# Designing a minibinder against a Cytophagales phospholipase

The site on this phospholipase from Cytophagales posed two chemical problems at once: a strand whose backbone offered hydrogen bonds, and flanking aromatic and aliphatic side chains to be shielded from water.

Target sequence, possibly one domain of the protein: MQTHYLSVQKTARFATLHELTDQTRHIWFVCHGYGQLAPYFIQKFAVLPPESHFVVAPEALSRFYMDGFSGKVGATWMTREDRELEIKDYLAYLNQVYKQVISSPKANQKNLQITFWAFRKERLRCRVGPLMGRCILTS

Starting minibinder, 64 residues: SEEAKEEVIEEAMKIMKQMGGEPEVEEVEYKGRKFRAAYRYLPDGTVIFLISFNLAELEEAEAQ

The two are predicted to dock like this:
């Protein structure tokens, strides 16, 4: 038996909360935990002031039914299977989300603060910036 | 600015408290620069982690 690998295109979704405007001073990139979905997770950040805070929640690439074939759906960033390949894939995805958001003319402001939020199972050894996925915590 | 970073940490700690438990602050390093991060341990052993940068600082760090 031989295992082979092939790269494919995948449509991934991300959610936003509030609007990115000339008055935005904070952009948050918030990555949900195991078994969560971005449209629901992002709502925890609704308390942030809408006039100055813009929130972006990327959704993990692997969605699954958490109980059978008709139950609640969750998403995961990786498992123990081909872990390094899954990390490489979601890092590339997260960097694309970051670049798309930051390339907006409205993100070209002085004093723009970029915040990354993630979950992890291990001690913090964070590598941040365009590689914000290095801070993502998975089970 | 440092004031903006402190504001973010305060907001993050409020959100983390709403999820239960007591958040803490830790110093972390990225490309030789020291930054403050907020974190909180959940009952199941996962850690919520947050770090914040000024965009200009982040771009400088990425260029090195």
């Amino acid at each position: 038996m031989q295992t082979h690998y092939l790269s494919v295109q995948k449509t991934a979704r991300f959610a936003t909360l509030h609007e990115l405007t000339d008055q935005t001073r904070h952009i948050w990139f918030v990555c949900h935990g195991y078994g969560q979905l971005a449209p629901y997770f992002i709502q925890k950040f609704a308390v942030l002031p809408p006039e100055s805070h813009f929130v972006v929640a990327p959704e993990a690439l692997s969605r699954f039914y958490m109980d059978g074939f008709s139950g609640k759906v969750g998403a995961t960033w990786m498992t123990r299977e081909d872990r390094e390949l899954e990390i490489k894939d979601y890092l590339a995805y997260l960097n694309q989300v970051y670049k798309q958001v930051i390339s907006s003319p409205k993100a070209n402001q002085k004093n723009l603060q970029i915040t990354f939020w993630a979950f992890r199972k291990e001690r913090l050894r964070c590598r941040v910036g365009p590689l914000m996925g290095r801070c993502i915590l998975t089970s | 600015s440092e004031e903006a970073k402190e504001e973010v940490i305060e907001e993050a700690m409020k959100i983390m408290k709403q999820m239960g438990g007591e958040p803490e602050v830790e110093e972390v390093e990225y490309k030789g620069r020291k930054f403050r991060a907020a974190y909180r341990y959940l009952p199941d052993g996962t850690v919520i982690f947050l770090i914040s940068f000024n965009l200009a600082e982040l771009e400088e760090a990425e260029a090195q």

The binder's third strand paired with the target backbone from Ile114 to Arg120. Its first helix covered target Trp28 and Trp117, and its second lay against target Tyr98 and Leu112. All structures and outcomes were computed, and none was measured experimentally. Each candidate was made from the current lead, initially the starting design, and replacements were carried forward only when it came out ahead.

## The helices and the pairing strand

Candidate 1 combined S1T, I15F and Y30L. Binder Ser1 had grazed target Gln113, Ile15 in the first helix had nestled among target Phe45, Val47, Leu48 and Trp117, and binder Tyr30 in the first strand had touched target Val128. The set was predicted to be severely deleterious. No reliable complex emerged; phenylalanine may have overfilled the space at position 15, though its effect was not isolated.

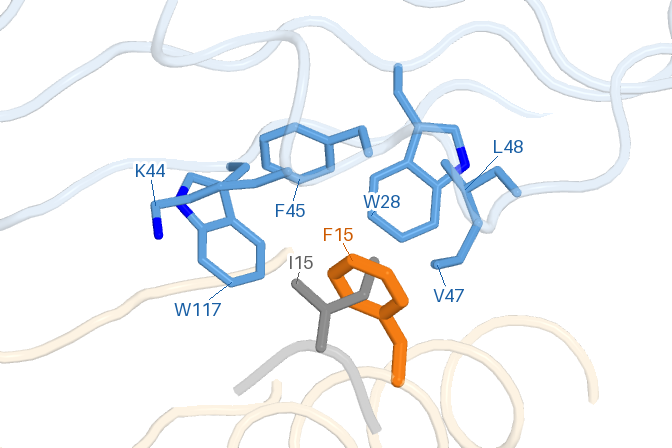
I15F near target Phe45, Val47, Leu48 and Trp117, with the old side chain gray, the new one orange and target residues blue. The close-ups each come from a single predicted structure, whose polar contacts are dashed; the description keeps to bonds found in a majority of the models.

Candidate 2 made L55N and E62Q in the second helix, where the leucine had rested against target Leu112 and Ile114 and the glutamate against target Pro130. The pair was predicted to be neutral. Binder Asn55 kept its hold on target Leu112 and hydrogen-bonded to the backbone of target Gln109, perhaps offsetting lost nonpolar contact.

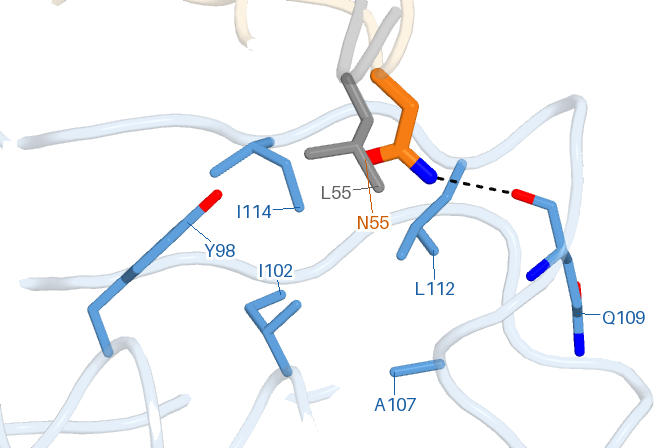
L55N beside target Gln109, Leu112 and Ile114.

Candidate 3 carried N54S, at the end of the third strand, and E62K. The asparagine had skimmed target Asn111, Leu112 and Gln113, while the glutamate had met target Pro130. This candidate came out ahead in the prediction and became the current lead. Neither new side chain made much contact, but binder Ala4 and Glu7 now reached target Gln113, His26 and His53, suggesting an indirect benefit through the first helix.

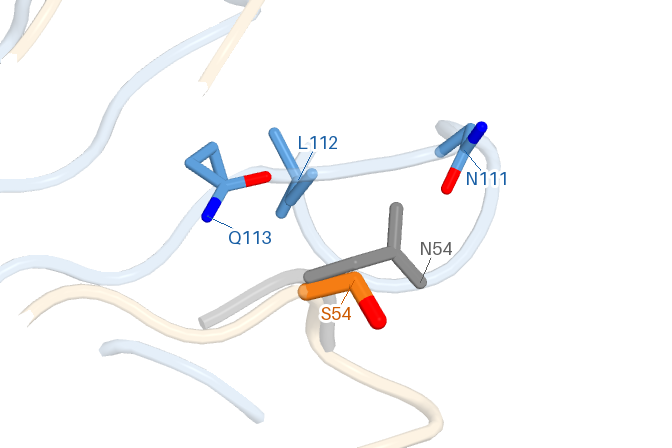
N54S beside target Asn111, Leu112 and Gln113.

Candidate 4 placed G45A, F49Y and I51F in the third strand. The glycine had made little contact, the phenylalanine had touched target Met132, and the isoleucine target Phe116 and Met132. The replacements were expected to reduce affinity. Backbone pairing survived and binder Tyr49 leaned on target Arg120, but the earlier packing disappeared, possibly because the larger rings fitted poorly.

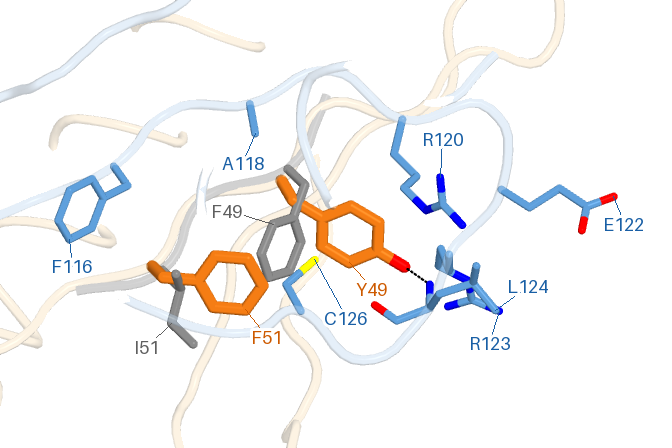
F49Y and I51F near target Phe116, Ala118 and Arg120.

In candidate 5, K5S replaced a first-helix lysine that brushed target Gln113, and V47I a third-strand valine paired with the backbone of target Arg120. It came out behind in the prediction. Binder Ile47 kept the pairing and added target Glu122, so the contacts did not explain the loss.

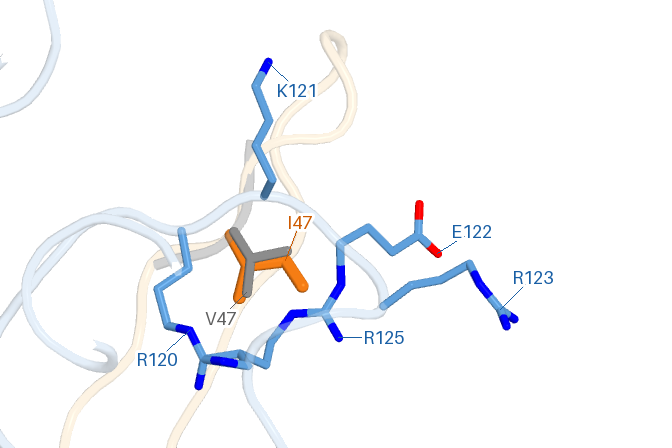
V47I beside target Arg120 and Glu122.

## Around the target's tryptophans

Candidate 6 joined E11Q in the first helix with I48V in the third strand. The glutamate had lain against target Trp28 and Leu48, the isoleucine against target Trp117 and Phe119. By the model, it was less likely to bind. Both positions kept their partners, so the lost charge or the smaller side chain may have mattered.

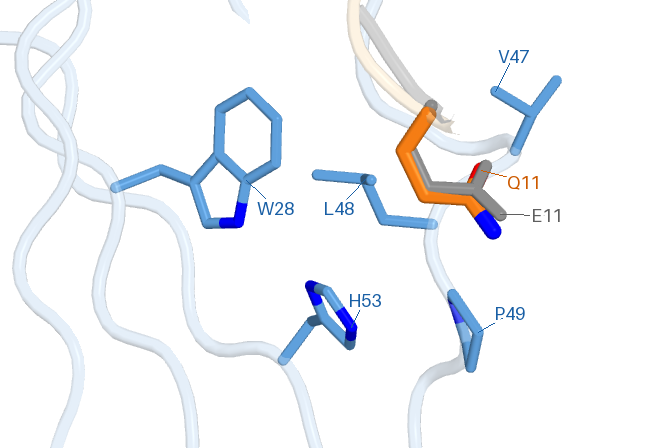
E11Q beside target Trp28 and Leu48.

Candidate 7 introduced I15A and M19A. These first-helix residues had together covered target Lys44, Phe45, Val47, Leu48 and Trp117. Affinity was expected to fall sharply. The binder could not be placed with confidence, probably because alanines were too short to cover this largely hydrophobic patch.

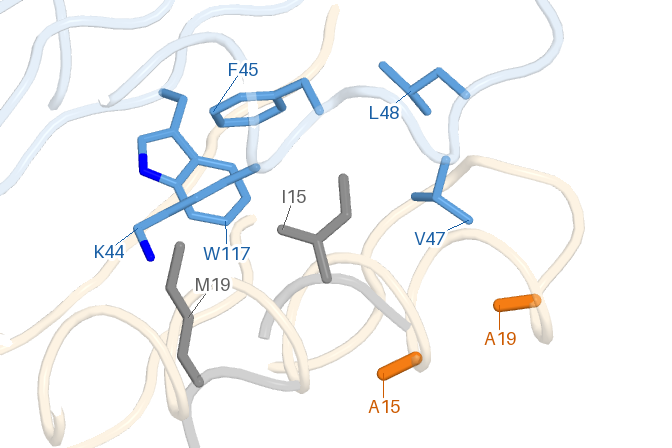
I15A and M19A, laid onto the earlier design's pose, near target Lys44, Phe45 and Trp117.

## The binder's sheet

Candidate 8 paired K5Y with F53P. The lysine had barely reached target Gln113, whereas the third-strand phenylalanine had packed against target Phe116 and bonded through its backbone to target Gln113 and Ile114. The candidate fell far behind in the prediction, with no dependable binding mode. Proline lacks an amide hydrogen and plausibly disrupted strand pairing, although the tyrosine could have contributed.

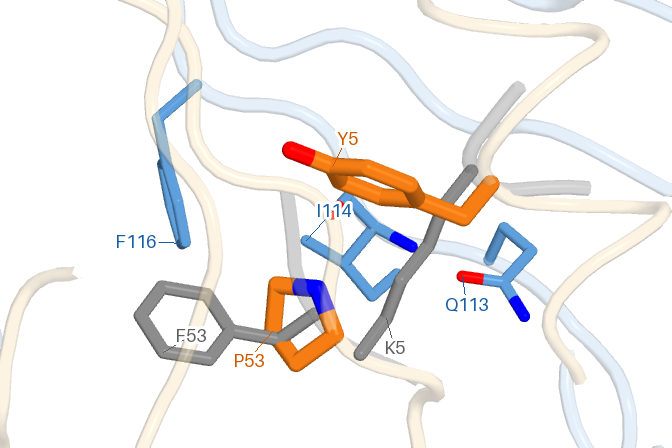
F53P and K5Y with target Gln113, Ile114 and Phe116.

Candidate 9 made V28I and A37F in the first and second strands. The valine had grazed target Cys126, and the alanine had no lasting partner. The pair was predicted to be harmful. The isoleucine reached target Val128 and Met132 and the phenylalanine target Leu124, gains that left the result unexplained.

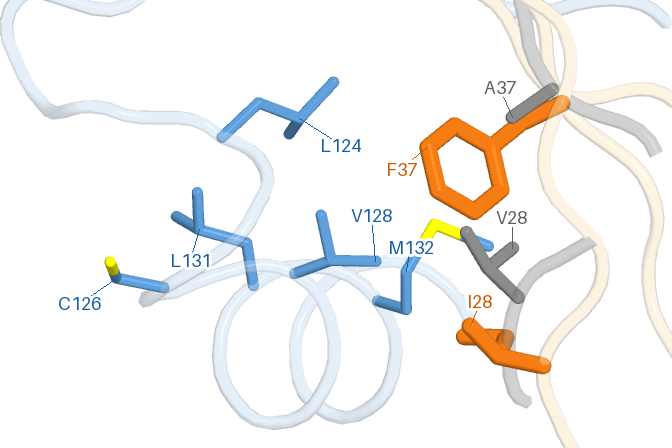
V28I and A37F near target Leu124, Val128 and Met132.

Candidate 10 changed the third strand with V47I, L50A and S52T. The valine had paired with target Arg120, the leucine had touched target Trp28, Thr115 and Trp117, and the serine had hydrogen-bonded to target Gln113, Ile114 and Thr115. The trio was expected to enhance affinity and gave the new current lead. Binder Ile47 stayed paired, Ala50 made scant contact, and Thr52 kept the bond to target Thr115, while binder Phe49 gained packing against target Ala118 and Cys135. Threonine's preference for strands may have helped, but no replacement could be credited alone.

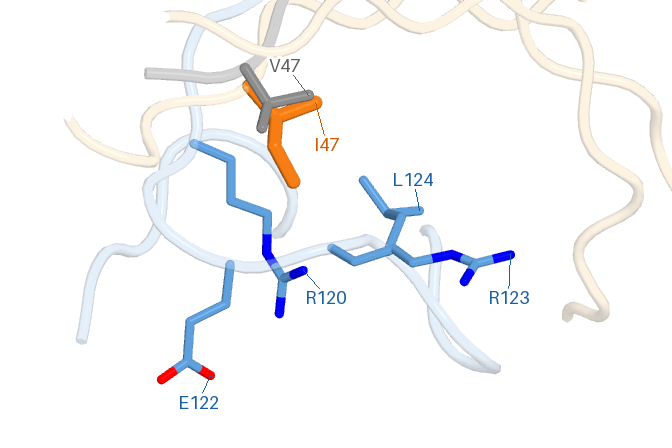
V47I near target Arg120, Glu122 and Leu124.

Candidate 11 carried F49V and L55F. The phenylalanine had contacted target Ala118, Arg120 and Cys135, and the leucine target Leu112. Predicted affinity was about unchanged. Binder Val49 kept only its backbone bond while Phe55 added target Ile102, so a loss and a gain may have cancelled.

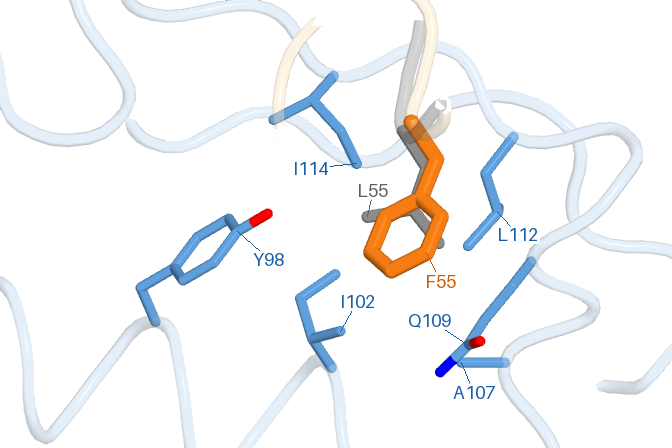
L55F beside target Ile102 and Leu112.

In candidate 12, Y30F replaced a tyrosine resting on target Pro130, and A50M an alanine skirting target Thr115, Phe116 and Trp117. It came out level in the prediction. The new ring met target Arg127 and Val128 and the methionine target Trp117, suggesting that extra packing here offered little.

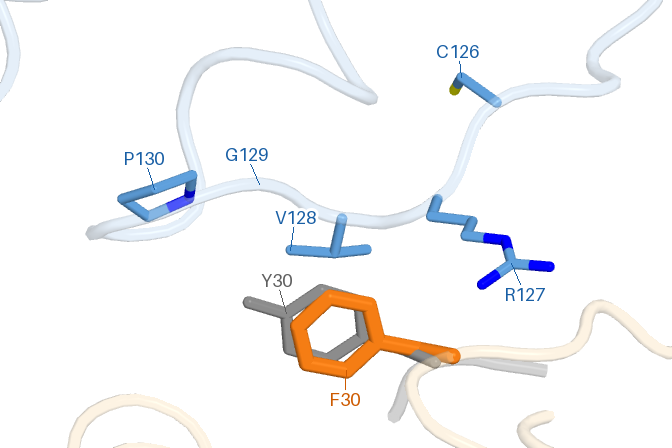
Y30F near target Arg127, Val128 and Pro130.

Candidate 13 combined I47P and F53W at positions paired with target Arg120 and Ile114, respectively; the phenylalanine had also touched target Phe116. The combination was predicted to be deleterious. These contacts persisted and others formed, including proline packing against target Arg120, Lys121 and Glu122. Backbone strain or tryptophan's bulk might have imposed a cost that the contacts did not show.

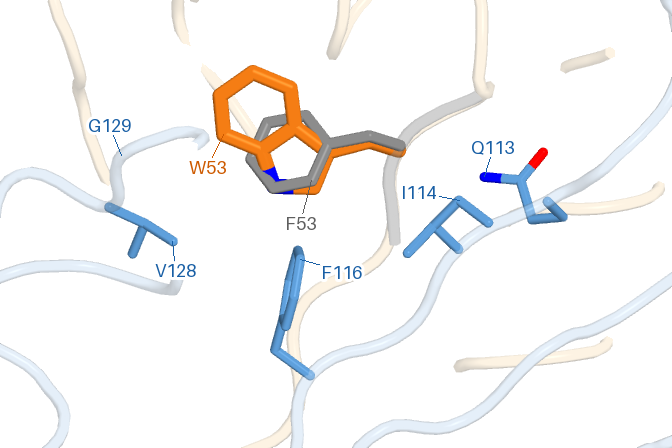
F53W beside target Gln113, Ile114 and Phe116.

Candidate 14 made E29D, at a first-strand position without steady target contact, and F53Y, at the ring lying on target Phe116. The model made binding less likely. Binder Tyr53 kept the same partners, so the cause was unclear; its hydroxyl may have been poorly accommodated, or aspartate may have suited the strand less well.

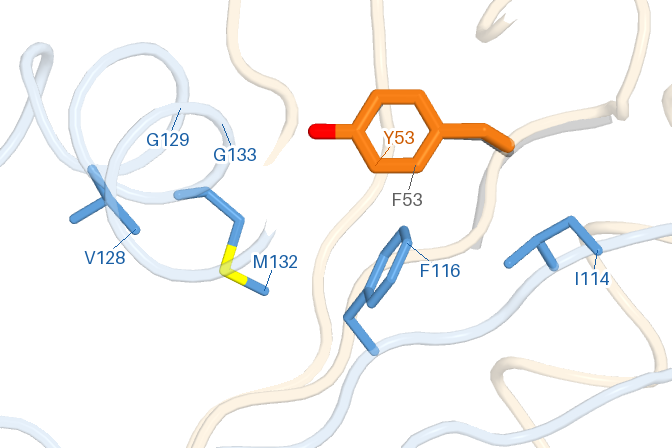
F53Y near target Ile114, Phe116 and Val128.

Candidate 15 brought together Q18N, I48F and F49W. The first-helix glutamine had brushed target Val47, the isoleucine had covered target Trp117 and Phe119, and the phenylalanine target Ala118, Arg120 and Cys135. The set was expected to reduce affinity. Binder Asn18 lost contact, Phe48 kept its partners, and Trp49 lay against target Arg120 and Met132. As in candidate 4, larger rings may have crowded the paired strands.

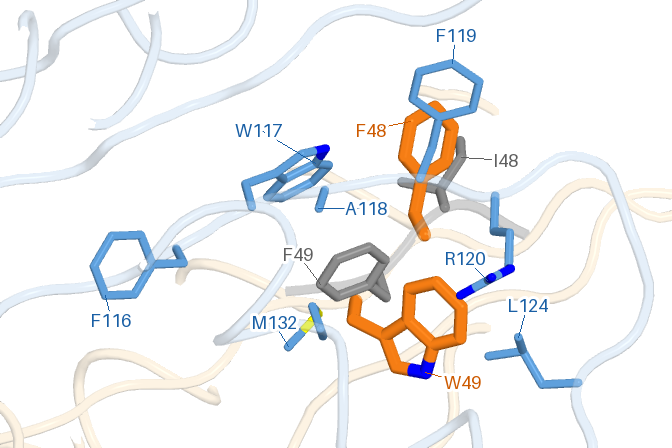
F49W and I48F near target Trp117, Phe119, Arg120 and Met132.

## The flanks of the paired strands

Candidate 16 introduced V8A and Y30V. The first-helix valine had touched target His26, Trp28 and Thr115, and the tyrosine target Pro130. The pair was predicted to be beneficial and passed into the current lead. Both smaller residues made only glancing contact, but binder Ile15 now reached target Trp28, so trimming may have let the helix settle more favorably.

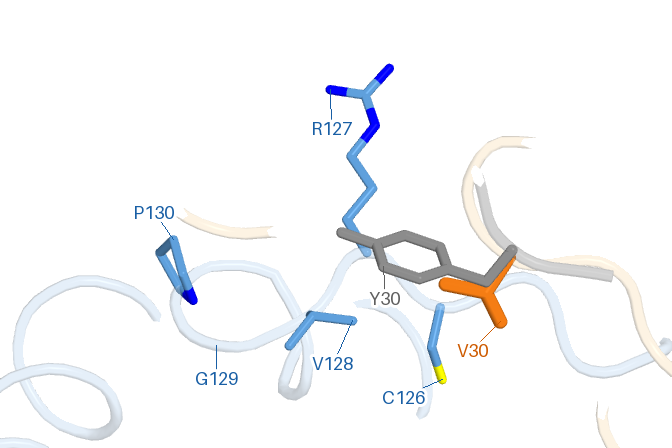
Y30V near target Cys126, Val128 and Pro130.

Candidate 17 combined K5S and F49L. The lysine had grazed target Gln113, and the phenylalanine had by now settled against target Ala118, Arg120 and Leu124. The replacements were predicted to be harmless but brought no gain. Binder Leu49 stayed paired and met target Met132, while binder Glu7 bonded to target His26, perhaps compensating for the lost ring.

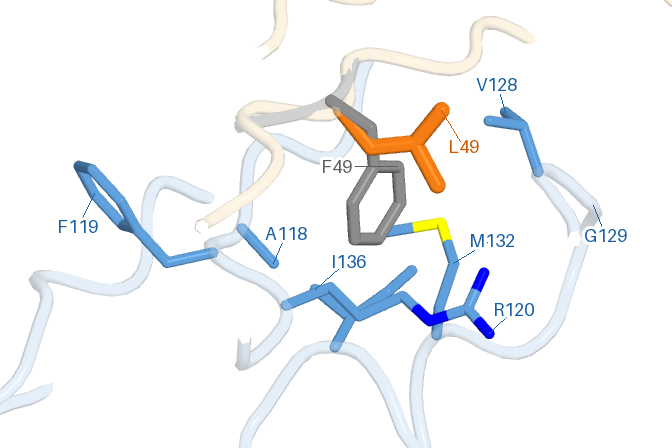
F49L near target Ala118, Arg120 and Met132.

Candidate 18 made E26V, I48V and L55K. The first-strand glutamate had formed a salt bridge with target Arg123, the isoleucine had touched target Trp117 and Phe119, and the leucine target Ile102 and Leu112. By the model, it was about as likely to bind as the current lead. The binder shifted and lost the bridge, but its Val48 and Lys55 kept their partners, and the lysine's new bond to the backbone of target Ala107 may have compensated.

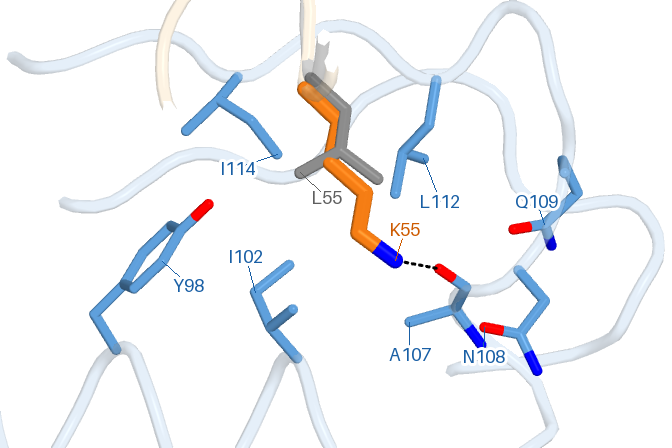
L55K beside target Ile102, Ala107 and Leu112.

## The whole interface

Candidate 16 was the best design, far ahead of the start in the prediction and with a confidently modelled interface. It carried V8A, Y30V, V47I, L50A, S52T, N54S and E62K.

Final sequence: SEEAKEEAIEEAMKIMKQMGGEPEVEEVEVKGRKFRAAYRYLPDGTIIFAITFSLAELEEAKAQ

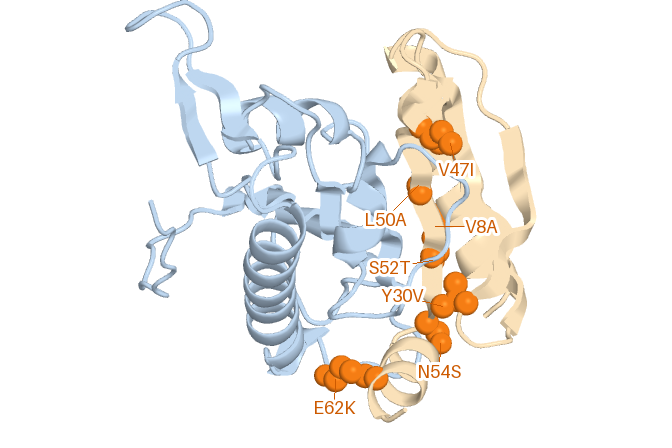
The final complex, with the target pale blue, the binder pale orange and side chains that differ from the start as orange spheres.

The predictions favored a binder strand whose positions 47, 49, 51 and 53 paired with target Arg120, Ala118, Phe116 and Ile114. Its preferred side chains were mostly nonpolar, with Ile48 over target Trp117 and Phe119 and Phe53 on target Phe116, while binder Thr52 supplied a hydrogen bond to target Thr115. In the first helix, they favored keeping Glu11 and the hydrophobic Ile15 and Met19 over the patch around target Trp28 and Trp117, alongside small residues at binder positions 8, 30 and 50.

Binder position 55 tolerated varied side chains while its backbone stayed bonded to target Leu112, and position 49 accepted smaller aliphatic ones. The changes to avoid, all judged in combination with others, were proline in the pairing strand, larger aromatics at 48, 49, 51 or 53, phenylalanine at 15, and alanine at both 15 and 19.